# A helical minibinder against a DUF952 protein

The target was a DUF952 domain-containing protein from Pseudomonadota, and the sequence used may represent a single domain of it.

Target sequence: MTDETAYKILTAPQFAALQAGRFEGAPVDVADGYIHLSTAAQLDETLAKHFAGQDGLVIAAVPLAPLGEALRWEVSRGGALFPHFYGRLEMRHVSASTALSRDAQGRALLP

Starting minibinder, 78 residues: SPPLSPAAQRLLERIRALGRRVEREIAQGGVTMAALREHRDILQGIRNDPRVSPAERQQLAAALDKVHRMLRAALDSQ

Co-folded model of the target and the binder:
Amino acid sequence: MTDETAYKILTAPQFAALQAGRFEGAPVDVADGYIHLSTAAQLDETLAKHFAGQDGLVIAAVPLAPLGEALRWEVSRGGALFPHFYGRLEMRHVSASTALSRDAQGRALLP
Amino acid sequence: SPPLSPAAQRLLERIRALGRRVEREIAQGGVTMAALREHRDILQGIRNDPRVSPAERQQLAAALDKVHRMLRAALDSQ
């Protein structure tokens, strides 16, 4: 059993949709059929590769244990395992959220 | 090779139409959420429709994979 928490990076409109119960996934989540999440260790690389130059991002913490069998760890580009949620992400899955901010070294501050 | 069942044939026609749609949308500046949802719905149909045999699922999944690669390339290129 793991107490691990993963993170969803959301634009402000996506977070608003999540709060309203209307979030069906980011475009890539919809295309792939599951919600892409990042571990704490993966978060900065994901931000750099896919969200460079974007403002107004929200980081949502998603504890993994409650996802149960809908959580799958799957190999992604680059050979690393990433947590994928095969379900609908709702606010009840989110333990904390914060607007993206960074420390002096440019690393994302976790909520 | 045996002809596809009616359910599988309908899914194959949707895959082909989606492929043409995705090509047009890429040419127009990027894929729409409607195309992404259609891809998801076809994928669910391939996996879950009991009228589609395991052999048909494999064939349809291969056809859909080409469209999926176009979608991911378009999304990654922004």

The site centered on a short helical stretch of the target, where P27, V28, V30 and A31 formed a nonpolar patch beside the acidic D32. Nearby target loops supplied further charges, the acidic E24 and the basic R77. The binder approached this surface with its second and third helices.

Each step placed a mutation in the best design so far, called the parent. All structures and binding outcomes here were predictions, with no experimental measurement behind them.

## The edge of the interface and beyond

The first step was M33->K, in helix 2 of the binder, where the methionine only grazed target V30. M33->K in the binder was predicted to weaken binding to the target severely. The variant could not be placed on the target with confidence. So faint a contact hardly explained the loss, and the likelier cause was the cost of bringing a charge next to the nonpolar patch.

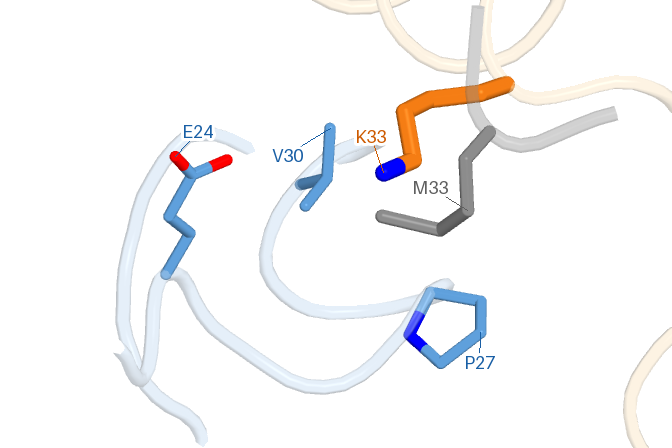
Binder mutation M33->K, with the old side chain in gray, the new one in orange, and target E24, P27 and V30 in blue. In every panel, a dashed line is a polar contact in that particular model; a bond that most other predictions lack is treated as absent in the text.

R21->Q altered helix 1, at an arginine that had no lasting contact with the target. Computationally, the binder carrying R21->Q bound comparably to the parent. Glutamine also stayed clear of the target, as expected for a position outside the interface, and the mutation was not kept.

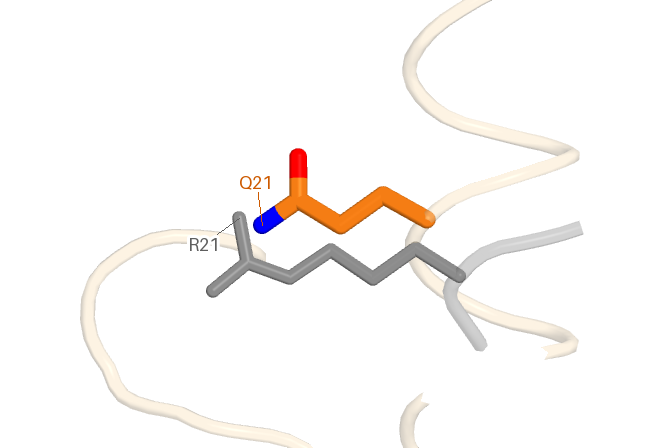
Binder mutation R21->Q, with no target residue near enough to be drawn.

## Salt bridges around the nonpolar patch

R37->P replaced a helix 2 arginine that formed a salt bridge with target E24. When placed in the parent, it seemed highly unfavorable to predicted binding. No reliable bound arrangement emerged. Proline lacks the amide hydrogen needed for helical hydrogen bonding, so distortion of helix 2 may have mattered more than the missing charge.

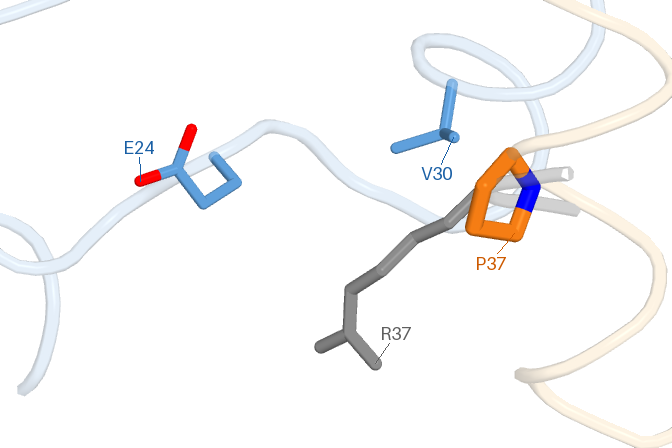
Binder mutation R37->P beside target E24 and V30.

The next case was R40->M, one turn along the helix, where another binder arginine paired with target E24. It hurt modelled binding badly, leaving the position of the binder uncertain. Methionine is long and flexible but cannot form an ion pair, which suggested that the charged tip of arginine was important here.

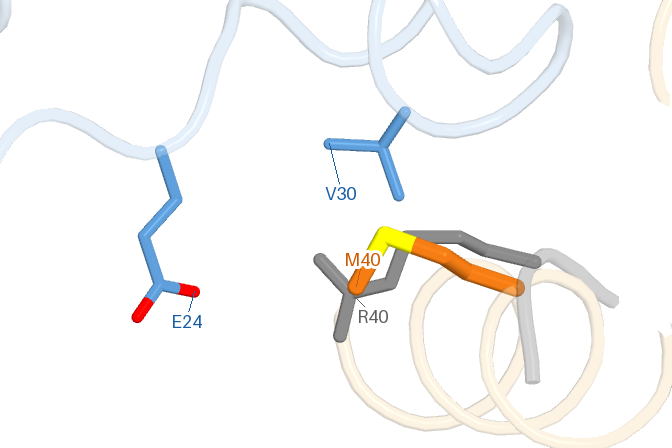
Binder mutation R40->M beside target E24 and V30.

R72->K lay in helix 3. The arginine rested against target V28 and formed a salt bridge with target D32, while sitting near the like charge of target R77. The predictions suggested that R72->K might leave the binder about as potent at binding as the parent. Lysine held no persistent contact, so the contacts did not explain the tolerance, although the retained positive charge may have sufficed near D32. The parent kept its arginine.

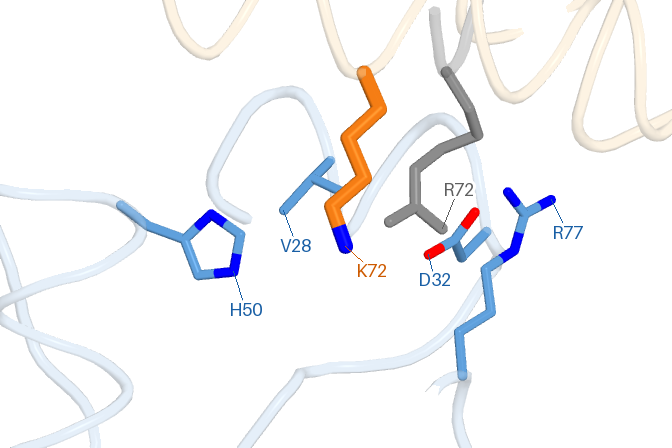
Binder mutation R72->K with target V28, D32, H50 and R77.

## Helix 2 over the patch and the E24 loop

L36->R changed the binder leucine that lay against target P27, V30 and A31. This mutation greatly weakened computed binding to the target, and no well-defined complex was obtained. Arginine probably forced a long, strongly hydrated side chain onto a surface that offered nothing to compensate its charge.

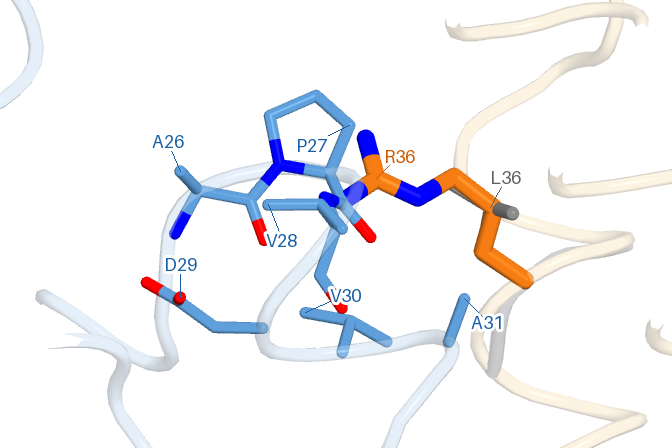
Binder mutation L36->R, laid onto the parent's pose, with target A26, P27, V28, D29, V30 and A31.

R40->W put tryptophan in place of the arginine bridged to target E24. Computationally, the binder carrying it bound far less favorably than the parent. It had no dependable placement on the target. The indole ring could not replace the ion pair, and its rigid bulk may have been an added burden.

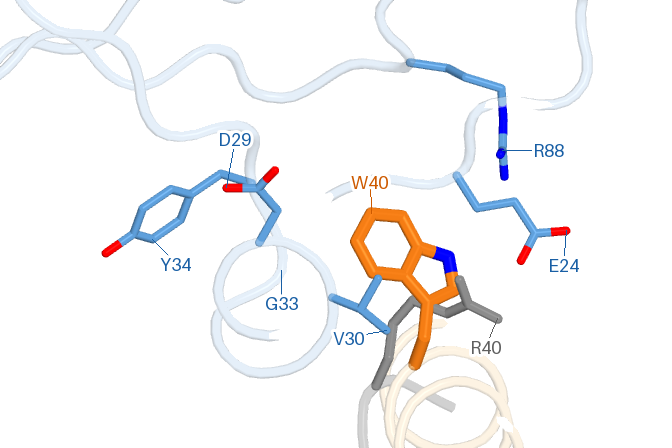
Binder mutation R40->W with target E24, D29, V30, G33, Y34 and R88.

R40->Y exchanged the same partner of target E24 for tyrosine. In the parent, this change appeared strongly unfavorable to predicted binding. Again the bound geometry was unresolved. A phenolic hydroxyl can donate a hydrogen bond to a carboxylate, but that was apparently no substitute for a positive charge.

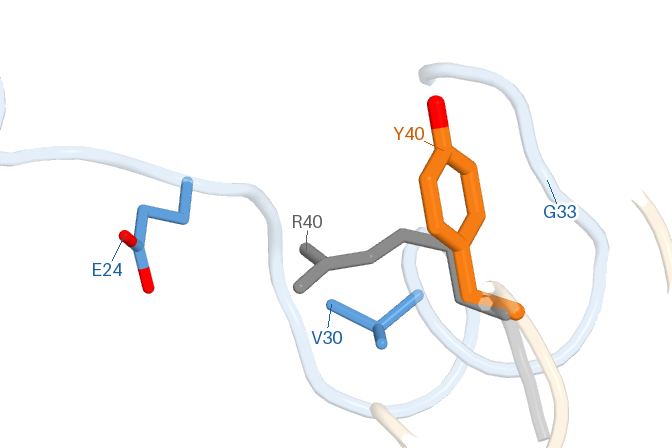
Binder mutation R40->Y with target E24, V30 and G33.

Then came R40->L, which traded the salt bridge to target E24 for a compact aliphatic side chain. It hurt predicted binding, though less than the preceding replacements at this position. Leucine only brushed target V30 and G33. Loss of the ion pair was the likely common cause, and these faint contacts did not establish why leucine cost less.

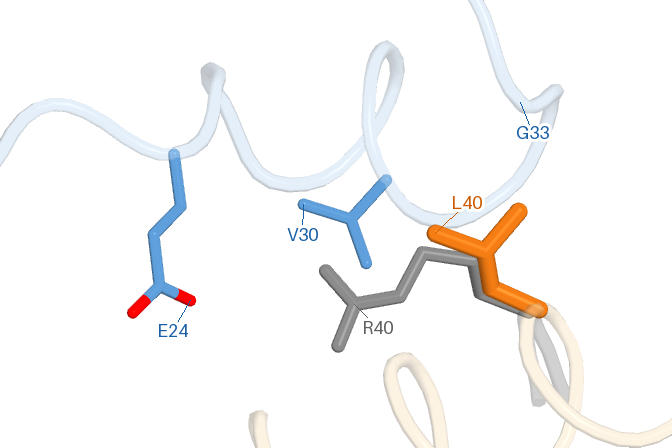
Binder mutation R40->L with target E24, V30 and G33.

## Helix 3 opposite target D32 and R77

H68->E replaced a binder histidine that was hydrogen-bonded to target D32. The calculations indicated that H68->E might render the binder less potent at binding than the parent. Glutamate found no stable partner. Its carboxylate was plausibly repelled by that of D32, a penalty distinct from simply losing a hydrogen bond.

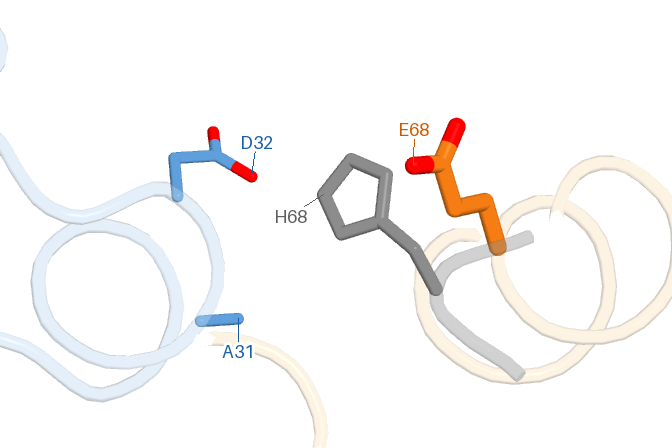
Binder mutation H68->E beside target A31 and D32.

H68->G removed that side chain altogether, and with it the hydrogen bond to target D32. H68->G in the binder left predicted binding essentially as it was. Glycine made no regular contact with the target and was not adopted. Together, the two mutations implied that the hydrogen bond was dispensable and that glutamate had been penalized for its charge.

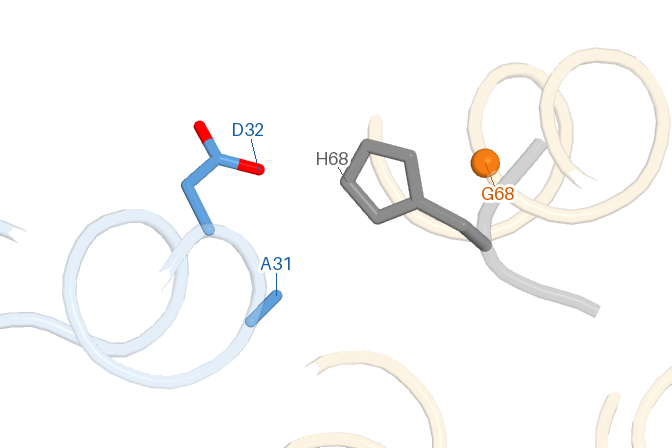
Binder mutation H68->G beside target A31 and D32.

D76->L, farther along helix 3, replaced an aspartate that formed a salt bridge with target R77. Computationally, this variant bound unfavorably compared with the parent. Leucine made only glancing contact with target H50, which probably did not repay the lost attraction between opposite charges.

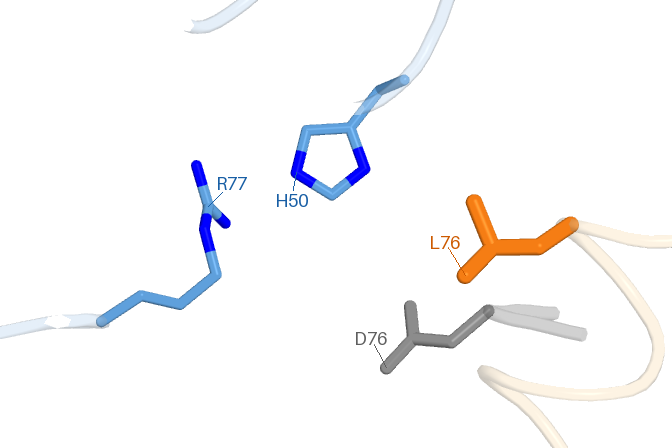
Binder mutation D76->L with target H50 and R77.

## The face of helix 2 along target V30

R37->L, made in the still unchanged starting design, removed that arginine's salt bridge to target E24. It seemed inconsequential for modelled binding and was not carried forward. Leucine just reached target V30. The ion pair at binder position 37 therefore appeared expendable, perhaps because leucine favors helices and binder R40 remained available to E24.

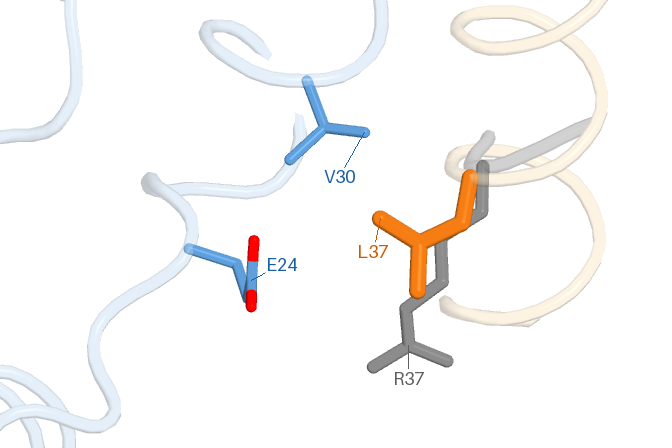
Binder mutation R37->L beside target E24 and V30.

Next was R37->H, which put an imidazole ring where the arginine had paired with target E24. It hurt computed binding. Histidine made only marginal contact with target E24 and V30. Since leucine had been tolerated, the missing salt bridge was an insufficient explanation. The lower helix propensity of histidine may have contributed, in keeping with the much larger penalty for proline.

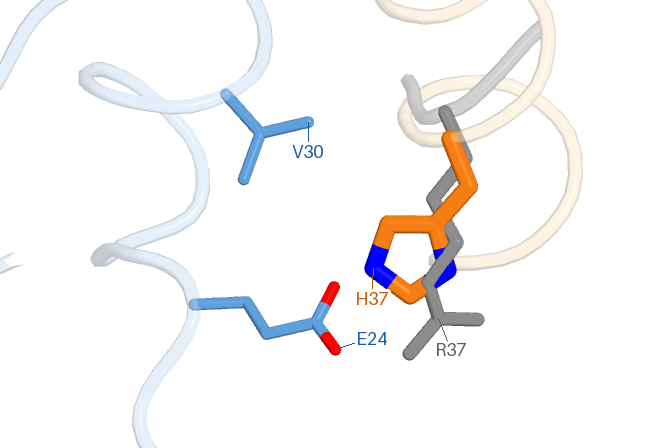
Binder mutation R37->H beside target E24 and V30.

L36->I substituted an isomer for the leucine seated on target P27, V30 and A31. The predictions suggested that L36->I might make the binder more potent at binding, and the variant became the new parent. Isoleucine covered the same target residues. Elsewhere, binder H68 gained a hydrogen bond to the backbone of target A31, while binder H39 lost its own bond to that backbone. Branching closer to the main chain may have improved the fit and subtly shifted the binder on the patch.

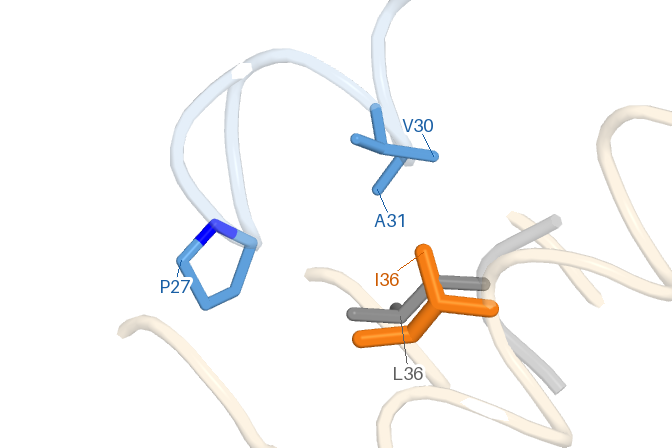
Binder mutation L36->I with target P27, V30 and A31.

L43->R was made in the parent carrying I36, at a helix 2 leucine with no sustained target contact. L43->R in the binder was predicted to strengthen binding to the target, and it was retained. Arginine formed hydrogen bonds to the backbone of target V30 and A31. Carbonyl oxygens near the end of a helix often lack partners within it, and the long side chain probably brought donors to them that leucine could not supply.

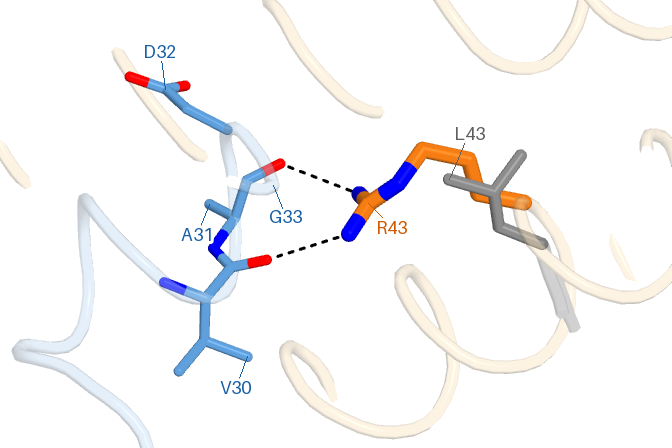
Binder mutation L43->R with target V30, A31, D32 and G33.

## The interface as a whole

The best design overall carried L36->I + L43->R. Its predicted binding was far better than that of the starting design, and its interface was modelled with confidence.

Final sequence: SPPLSPAAQRLLERIRALGRRVEREIAQGGVTMAAIREHRDIRQGIRNDPRVSPAERQQLAAALDKVHRMLRAALDSQ

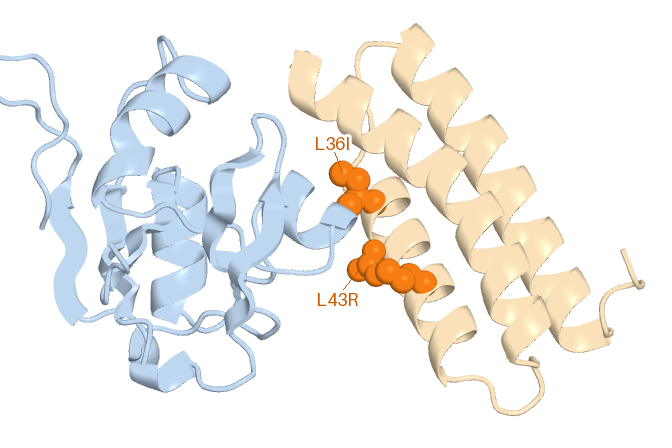
The whole final complex, with the target in pale blue, the binder in pale orange, and the side chains from L36->I + L43->R as orange spheres.

The predictions favored a nonpolar center, with binder M33, I36 and L75 together covering target P27, V28, V30 and A31. Isoleucine suited position 36 better than leucine, whereas a positive charge at 33 or 36 was heavily penalized. Binder L75 was never varied, so its role rested on contacts alone.

Around that center, the predictions favored well-placed polar partners: binder R40 for target E24, and binder R43 for the backbone of target V30 and A31. Every neutral replacement tried at position 40 lowered computed binding. Aspartate was preferred to leucine at binder position 76, although its initial salt bridge to target R77 was not among the final contacts.

Other binder contacts allowed more freedom, since R37 could become leucine, H68 glycine and R72 lysine, each on its own, at little predicted cost. Proline or histidine at 37 and glutamate at 68 were best avoided. Overall, the predictions favored an unbroken helix 2 that kept charge off the nonpolar patch and presented arginines to the carboxylate and backbone groups at its rim.